# Substitutions in a nanobody against a dinitrogenase iron-molybdenum cofactor biosynthesis domain-containing protein

The target, a dinitrogenase iron-molybdenum cofactor biosynthesis domain-containing protein or one domain of it, has the sequence: MAKKIIIPVENQNGLEAKLAGHFGRAPYFAVIEMEENGELVSLKTVANFDEHFGGRGHAHDNILSEKPDIIIVYGMGPRGLASMAEAGVLVLKAQGNTVQEVLAAFRENKLEVIAEGCDHGHHCH

The starting binder is a nanobody (VHH) of 115 residues: QVQLVESGGALVQPGGSLRLSCAASGFTVSRAYMRWYRQAPGKEREWVAGMNIVTGSPSYEDSVKGRFTISRDDARNTVYLQMNSLKPEDTAVYYCNVAGARSYWGQGTQVTVSS

A model of the two together, with the target as the first chain:
Amino acid sequence: MAKKIIIPVENQNGLEAKLAGHFGRAPYFAVIEMEENGELVSLKTVANFDEHFGGRGHAHDNILSEKPDIIIVYGMGPRGLASMAEAGVLVLKAQGNTVQEVLAAFRENKLEVIAEGCDHGHHCH
Amino acid sequence: QVQLVESGGALVQPGGSLRLSCAASGFTVSRAYMRWYRQAPGKEREWVAGMNIVTGSPSYEDSVKGRFTISRDDARNTVYLQMNSLKPEDTAVYYCNVAGARSYWGQGTQVTVSS
Repeated sequence: MAKKIIIPVENQNGLEAKLAGHFGRAPYFAVIEMEENGELVSLKTVANFDEHFGGRGHAHDNILSEKPDIIIVYGMGPRGLASMAEAGVLVLKAQGNTVQEVLAAFRENKLEVIAEGCDHGHHCH
Repeated sequence: QVQLVESGGALVQPGGSLRLSCAASGFTVSRAYMRWYRQAPGKEREWVAGMNIVTGSPSYEDSVKGRFTISRDDARNTVYLQMNSLKPEDTAVYYCNVAGARSYWGQGTQVTVSS
């Protein structure tokens, strides 16, 4: 069963796209489907037109309409984390500079969870 | 209700083996980000092993590679940690963890490796 992974990116360079520093202000999102054997069965890039309007909630709504299982970012603010928690979306802290590097770290289970109400890295209470 | 219950901790001699179990309820382990952590006295809790949420592939902290094996039994909804070639520095409380929007932890099981 494939899982859908979303990564905010600066451009449309597929696996070589550089990660954006902020989820809500990213110009694009990489939308990735990964099978249980680790193969990518889909990689597409969608524009974040919410970045152009300055409206909050539109980027989150558009991304949640993609029904992701996992979002991988350098960081996310408390309201974004609350939205992902309500939607059942796992948020992981990115390691690496490109989609390819981040997915490699993901496959090796090197990425830490970012969770609402937990600021101490490896555990939540 | 999400619940994790570890078992199998014991006193063992150096070089011995032990299998820890983490029985889960309230969710399906095959669809979750399951991990093992440990905490030695006076030290911070450290990651030991995990299973990739998409592929199920195991990964390990460097000091346990080749000695520890994480696995799961989907029929029993249980995750295991097989620990071989145990050393005194493996002495710790071992915790099962499921990652998600909230992290959940078991209460831990004590492993003591001493002669």

Residues are numbered sequentially along each chain, without an antibody numbering scheme. All structures and effects described here come from computation rather than experiment.

The site spans helices, strands and loops of the target. In the starting complex, the binder's CDR2 lies against target K3, M34, E36 and F106 and makes hydrogen bonds along the stretch from F106 to N109. Binder Y33, in CDR1, rests on target L90 and V113, while CDR3 reaches V113 and A85. Each step alters the best design so far, called the incumbent, and is compared with it.

Step 1. With R35S in place, predicted binding is weaker than for the incumbent. Binder R35, in CDR1, only grazes target V113, yet the serine variant has no dependable placement on the target. So light a contact does not explain the loss, and the starting design remains the incumbent.

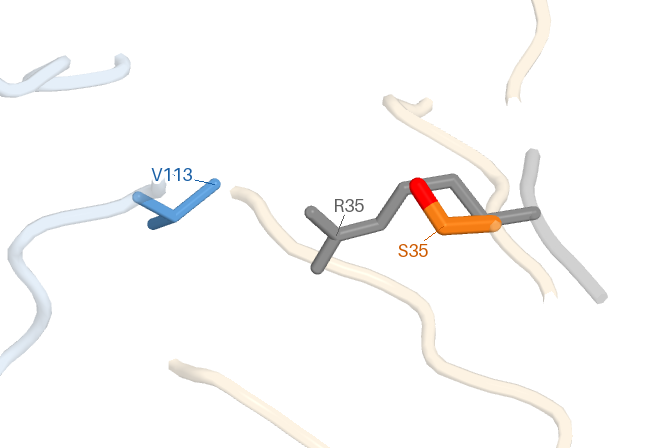
R35S near target V113, with the old side chain in gray, the new one in orange and target residues in blue. Throughout, dashed lines are the polar contacts of just the one model drawn; a bond that most other predictions lack is treated as absent in the text.

Step 2. For S103M, the model expects binding to rise. Binder S103, in CDR3, has no consistent contact, whereas methionine brushes target V113, A115, C124 and H125. A long, flexible, nonpolar side chain plausibly reaches a partly hydrophobic surface that serine cannot. The variant becomes the incumbent.

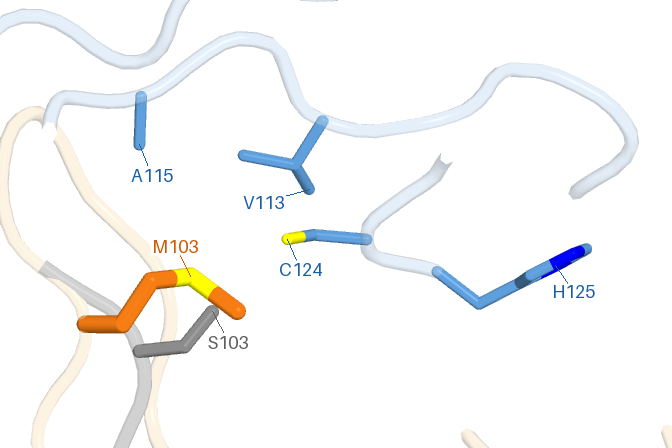
S103M with target V113, A115, C124 and H125.

Step 3. V54F likely gives a much poorer binder than the incumbent. Valine at this CDR2 position nestles against target M34, F106 and K3, whose side chain has a long nonpolar stem. With phenylalanine, the complex can no longer be modelled with confidence. The ring is hydrophobic but probably too large for the space, and V54 stays.

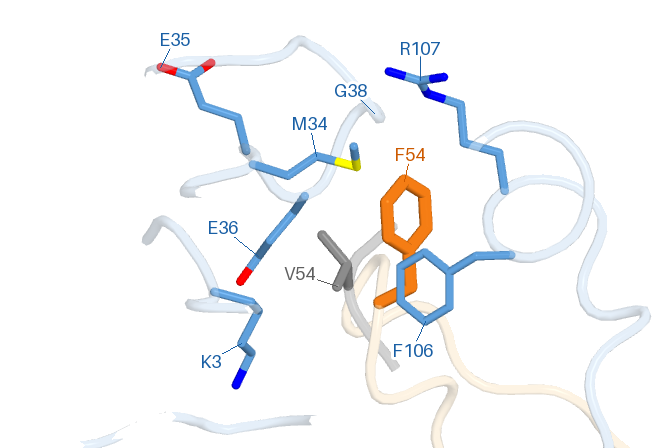
V54F with target K3, M34, F106 and their neighbours.

Step 4. In terms of binding the target, S59R presumably makes the binder far inferior to the incumbent. Binder S59, in CDR2, lies against target N109 and forms a hydrogen bond with it. The arginine variant finds no reliable binding orientation. Arginine can donate hydrogen bonds too, but its length seems ill suited to a partner so close to the binder's backbone. Serine is retained.

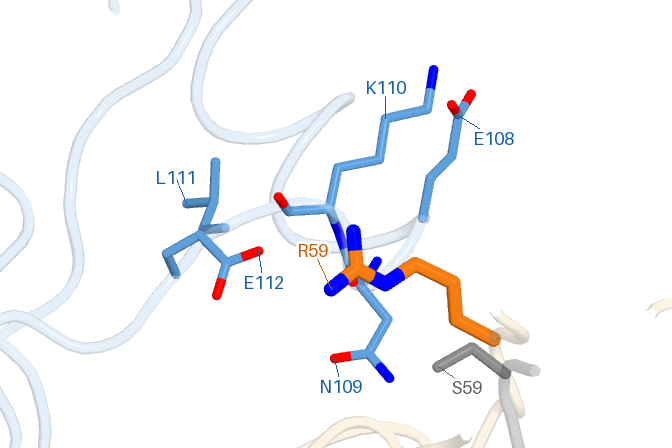
R59 replacing S59 beside target E108 to E112, including N109.

Step 5. Substitution R102I is predicted to diminish binding greatly. Binder R102, in CDR3, has no persistent contact in this incumbent, but with isoleucine the placement of the binder becomes uncertain. The contacts offer no explanation, although a β-branched, nonpolar residue might change the shape or solvation of the loop. The substitution is discarded.

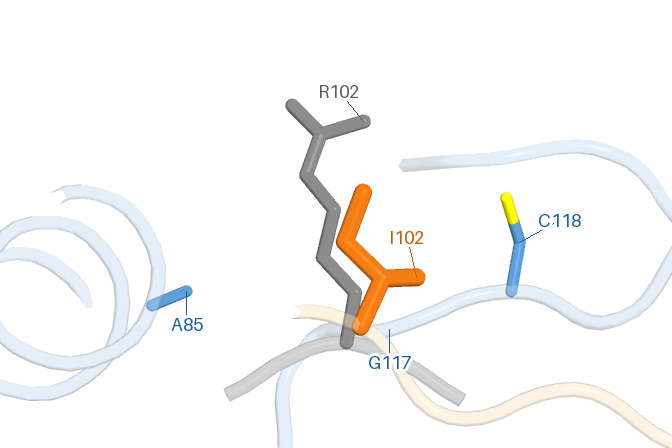
R102I with target A85, G117 and C118.

Step 6. With G50D in place, modelled binding is much weaker than for the incumbent. Binder G50, in CDR2, makes only glancing contact with target N109, and the aspartate variant yields no trustworthy complex. A charged side chain where there was none may crowd the interface or be shielded from water without a partner. Glycine stays.

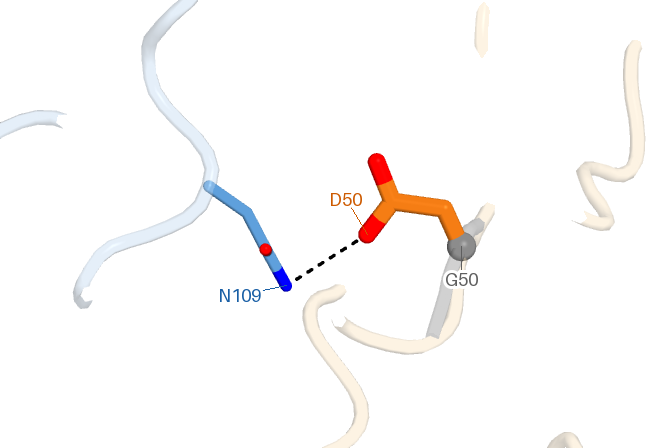
G50D beside target N109.

Step 7. For A101G, the model expects binding to rise sharply. Binder A101, in CDR3, sits against target A85. Glycine instead skims a broader stretch, comprising M84, A85, G88, V89 and L90, and the neighbouring binder R102 now settles on A85. Removing the methyl group probably lets the loop lie closer to the end of this target helix, perhaps helped by glycine's backbone freedom. The new incumbent carries A101G/S103M.

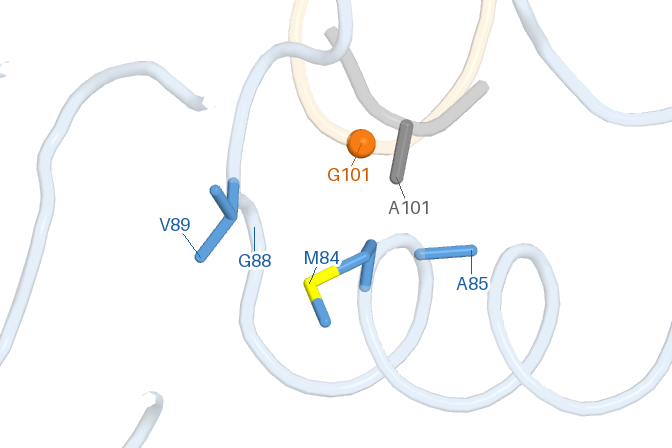
A101G with target M84, A85, G88 and V89.

Step 8. The reversion M103S likely gives a poorer binder than the incumbent. Binder M103 is by now well seated on target V113 and C124, whereas serine loses both and only brushes G117. This agrees with step 2 and suggests that the nonpolar reach of methionine is useful with either alanine or glycine at 101. M103 is kept.

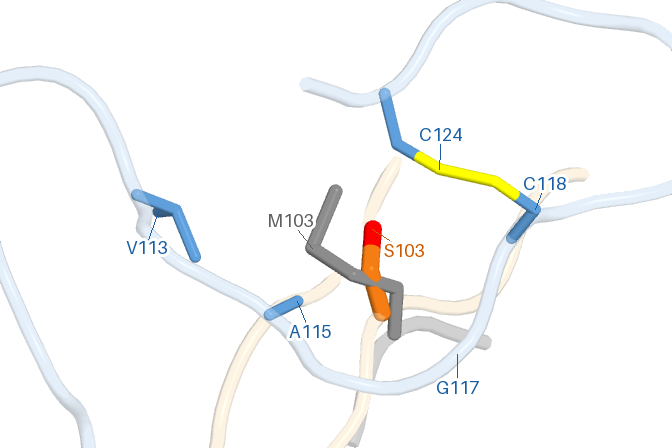
M103S with target V113, A115, G117, C118 and C124.

Step 9. R102Y presumably makes the binder inferior to the incumbent in binding the target. Binder R102 now both rests on target A85 and forms a hydrogen bond with its backbone. Tyrosine keeps the packing but not the bond. Elsewhere, binder M103 loses target C124, and binder W47, in the framework, loses target H125. A flexible, positively charged donor seems to suit this helix end better than a rigid ring, so arginine remains.

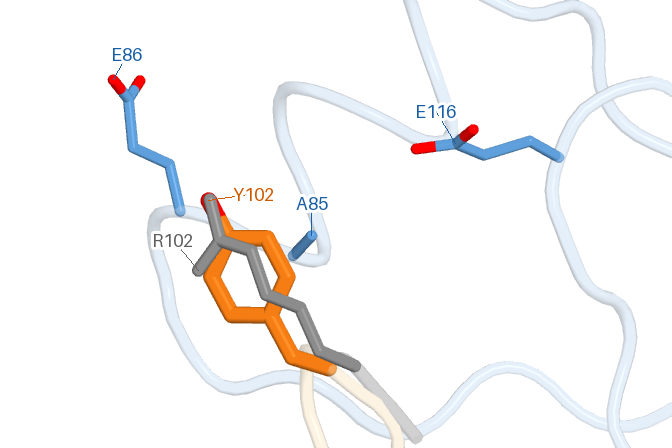
R102Y with target A85, E86 and E116.

Step 10. Substitution S59M is predicted to diminish binding greatly. Methionine cannot reproduce the hydrogen bond from binder S59 to target N109, and the variant has no well-defined position on the target. Since a charged and a nonpolar long side chain both fare badly here, the position probably needs a small residue, with the hydroxyl a likely further benefit. S59 stays.

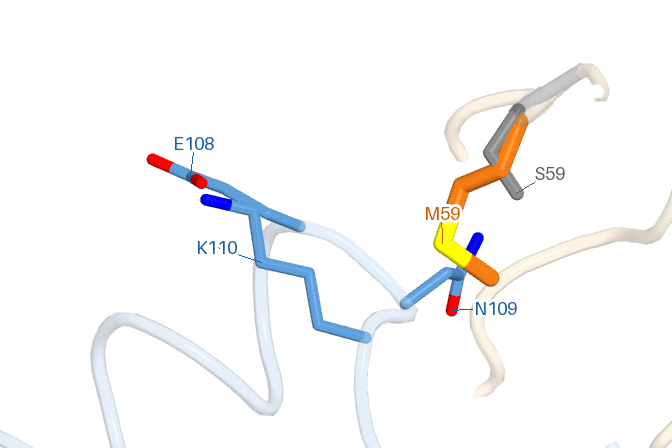
S59M near target E108, N109 and K110, with the variant superimposed on the incumbent's pose.

Step 11. With V54N in place, predicted binding is far weaker than for the incumbent. The fit of binder V54 against target K3, M34 and F106 gives way to an uncertain complex. Asparagine is close to valine in size, so bulk alone is an unlikely cause. Its polar amide is presumably a poor match for these nonpolar surfaces, and valine is retained.

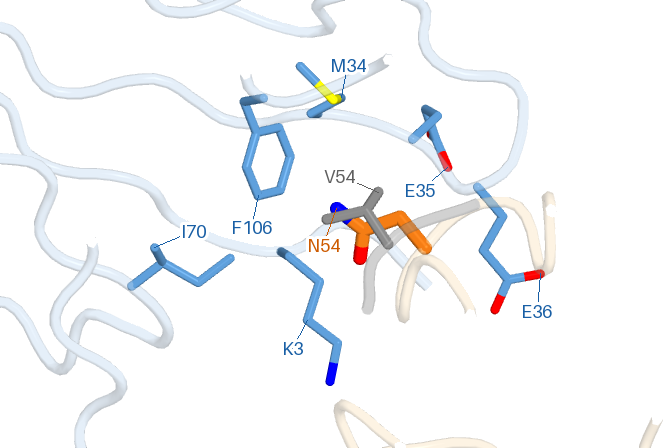
V54N among target K3, M34, I70 and F106, with the variant overlaid on the incumbent's pose.

Step 12. For T55R, the model expects binding to fall steeply. Binder T55, in CDR2, leans on target E36. Arginine might seem a natural partner for that glutamate, but the variant cannot be placed with confidence. The short threonine may fit where a long side chain does not, whatever the attraction between charges. The incumbent is unchanged.

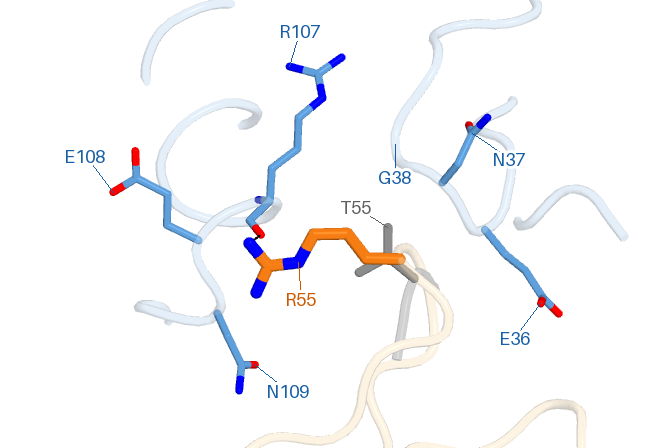
T55R with the target segments E36 to G38 and R107 to N109.

Step 13. G101L likely gives a much poorer binder than the incumbent. Leucine packs against target A85 in place of glycine's light, broad contact. Meanwhile binder W47 loses its packing on target H125, as does N52 on N109 and I53 on L90. The larger side chain appears to prop the binder away from the surface, at a cost well beyond CDR3. Glycine, the smallest residue tried here, is kept.

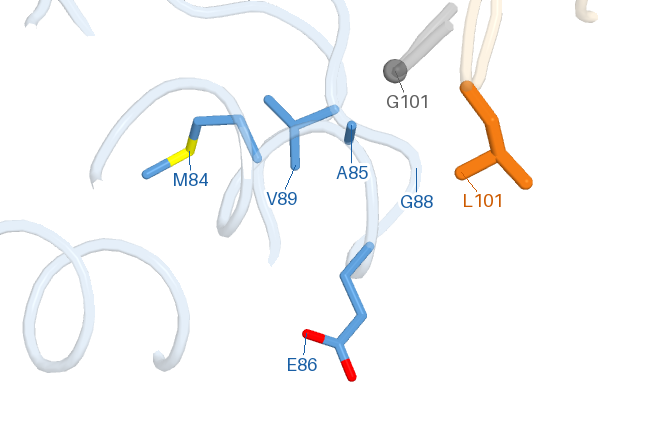
G101L with target M84, A85, E86, G88 and V89.

Step 14. In terms of binding, Y33F presumably leaves the binder on par with the incumbent. Both rings at this CDR1 position lie on target L90 and V113. The contact therefore seems to depend on the aromatic ring, with little contribution from the hydroxyl. As there is no clear gain, Y33 remains.

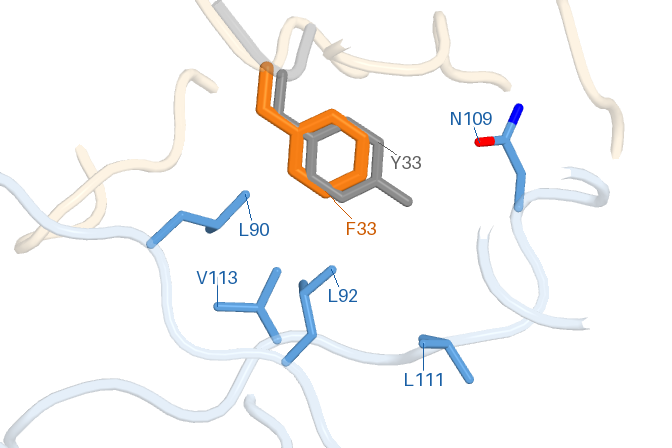
Y33F with target L90, V113 and nearby residues.

Step 15. Substitution V54Y is predicted to diminish binding greatly. No convincing complex emerges when tyrosine replaces the valine that fits against target K3, M34 and F106. Together with the phenylalanine and asparagine results, this suggests that binder position 54 must be both compact and nonpolar. V54 stays.

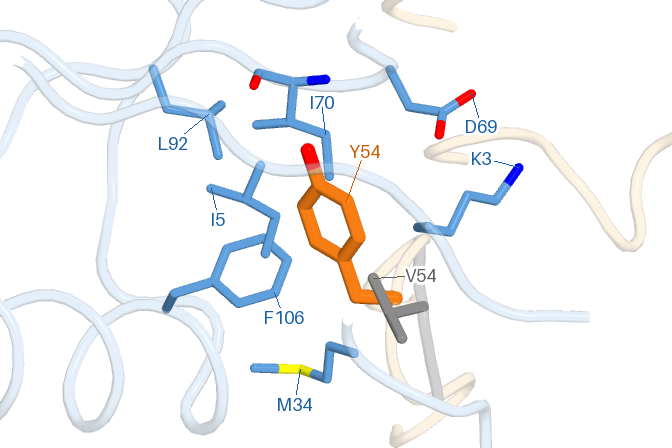
V54Y among target K3, M34, I70 and F106, with the variant superimposed on the incumbent's pose.

Step 16. With R35S in place, this time alongside A101G/S103M, modelled binding is much weaker than for the incumbent. Binder R35 now donates a hydrogen bond to the backbone of H125, the target's C-terminal residue. Serine makes no lasting contact, the binder shifts on the target, and binder W47 loses H125. Arginine's reach, and perhaps its charge, seems to help hold the target's tail against the framework. R35 is retained.

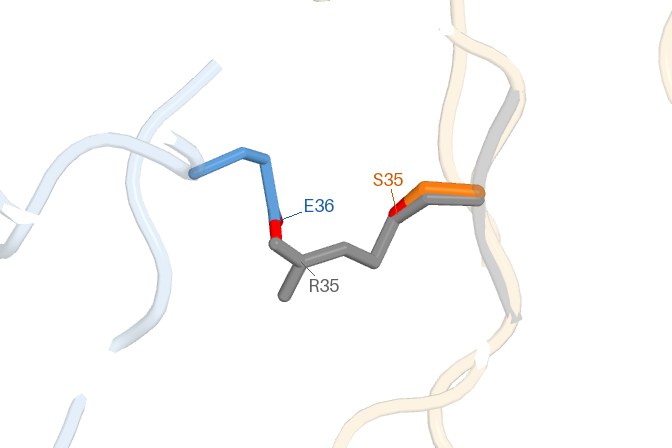
R35S with target E36, shown with the incumbent binder laid onto the variant's pose.

Step 17. For N52S, the model expects binding to drop sharply. Binder N52, in CDR2, forms hydrogen bonds with target N109 and the backbone of F106, and also lies against N109. The serine variant has no secure binding orientation. Its shorter side chain probably cannot bridge these partners as an amide does, so asparagine stays.

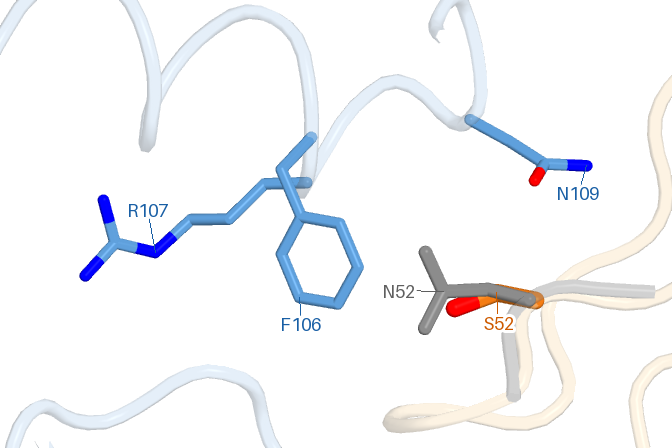
N52S with target F106, R107 and N109.

Step 18. T55Y likely gives a much poorer binder than the incumbent. Binder T55 rests on target E36, whereas the tyrosine variant cannot be positioned reliably. Arginine and tyrosine differ in chemistry but are both large, which points to limited room or to a need for threonine in shaping the CDR2 turn. Threonine is kept.

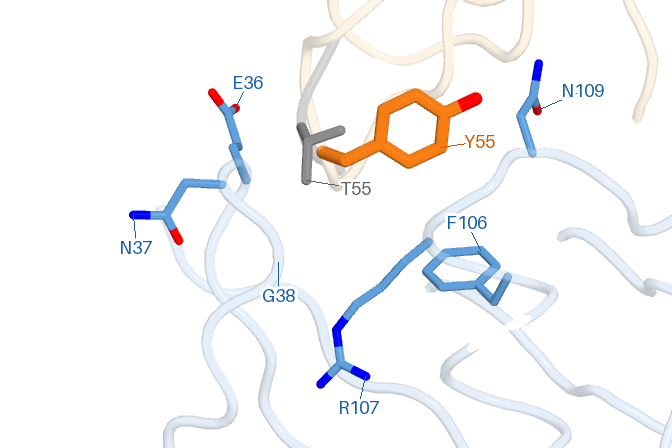
T55Y with target E36, N37, G38, F106, R107 and N109.

Step 19. R35A presumably makes the binder far inferior to the incumbent in binding the target. Alanine loses the hydrogen bond from binder R35 to the backbone of target H125 and forms no steady contact of its own. Binder W47 again loses H125. Short residues, polar or not, thus seem unable to secure the target's tail, and the substitution is discarded.

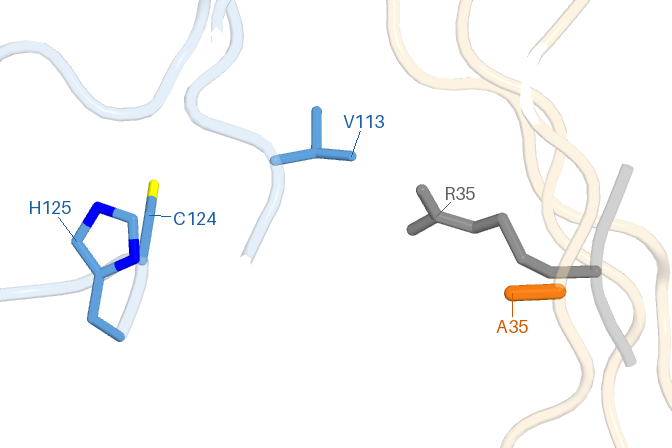
R35A with target V113, C124 and H125.

The best design overall is A101G/S103M, which is predicted to bind far better than the starting nanobody, although confidence in its modelled interface is only moderate. Its sequence is: QVQLVESGGALVQPGGSLRLSCAASGFTVSRAYMRWYRQAPGKEREWVAGMNIVTGSPSYEDSVKGRFTISRDDARNTVYLQMNSLKPEDTAVYYCNVAGGRMYWGQGTQVTVSS

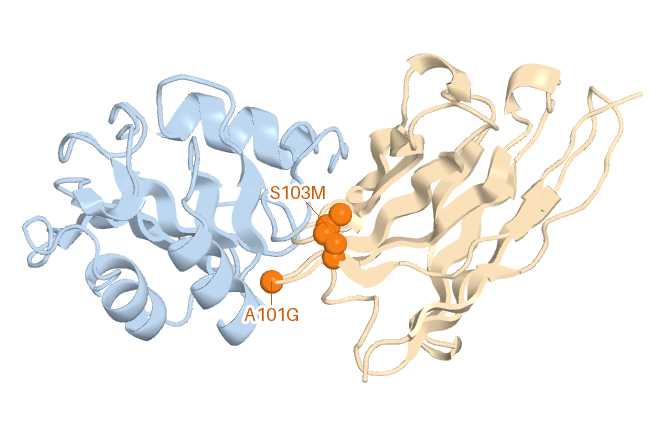
The whole final complex, with the target in pale blue, the binder in pale orange and the positions changed by A101G/S103M as orange spheres.

The predictions favor a binder whose CDR2 fits closely without added bulk. Binder position 54 calls for a compact hydrophobic residue against target K3, M34 and F106, beside I53 on target I70, L90 and F106. Target N109 is best met by the amide of binder N52 and the hydroxyl of S59, with a further bond from the backbone of S57. Glycine at 50 and threonine at 55 are preferred to the larger residues tried.

On the target's L90 and V113, either tyrosine or phenylalanine serves at binder position 33. In CDR3, the predictions favor glycine at 101 for a close approach, arginine at 102 to bond with the backbone of target A85, and methionine at 103 to reach target V113 and C124. The target's terminal H125 is held by backbone hydrogen bonds from binder R35 and framework Y37, and by packing from W47. The changes to avoid are large side chains at binder positions 54, 55, 59 and 101, a polar residue at 54, an acidic one at 50, and shorter residues at 35, 52 and 103.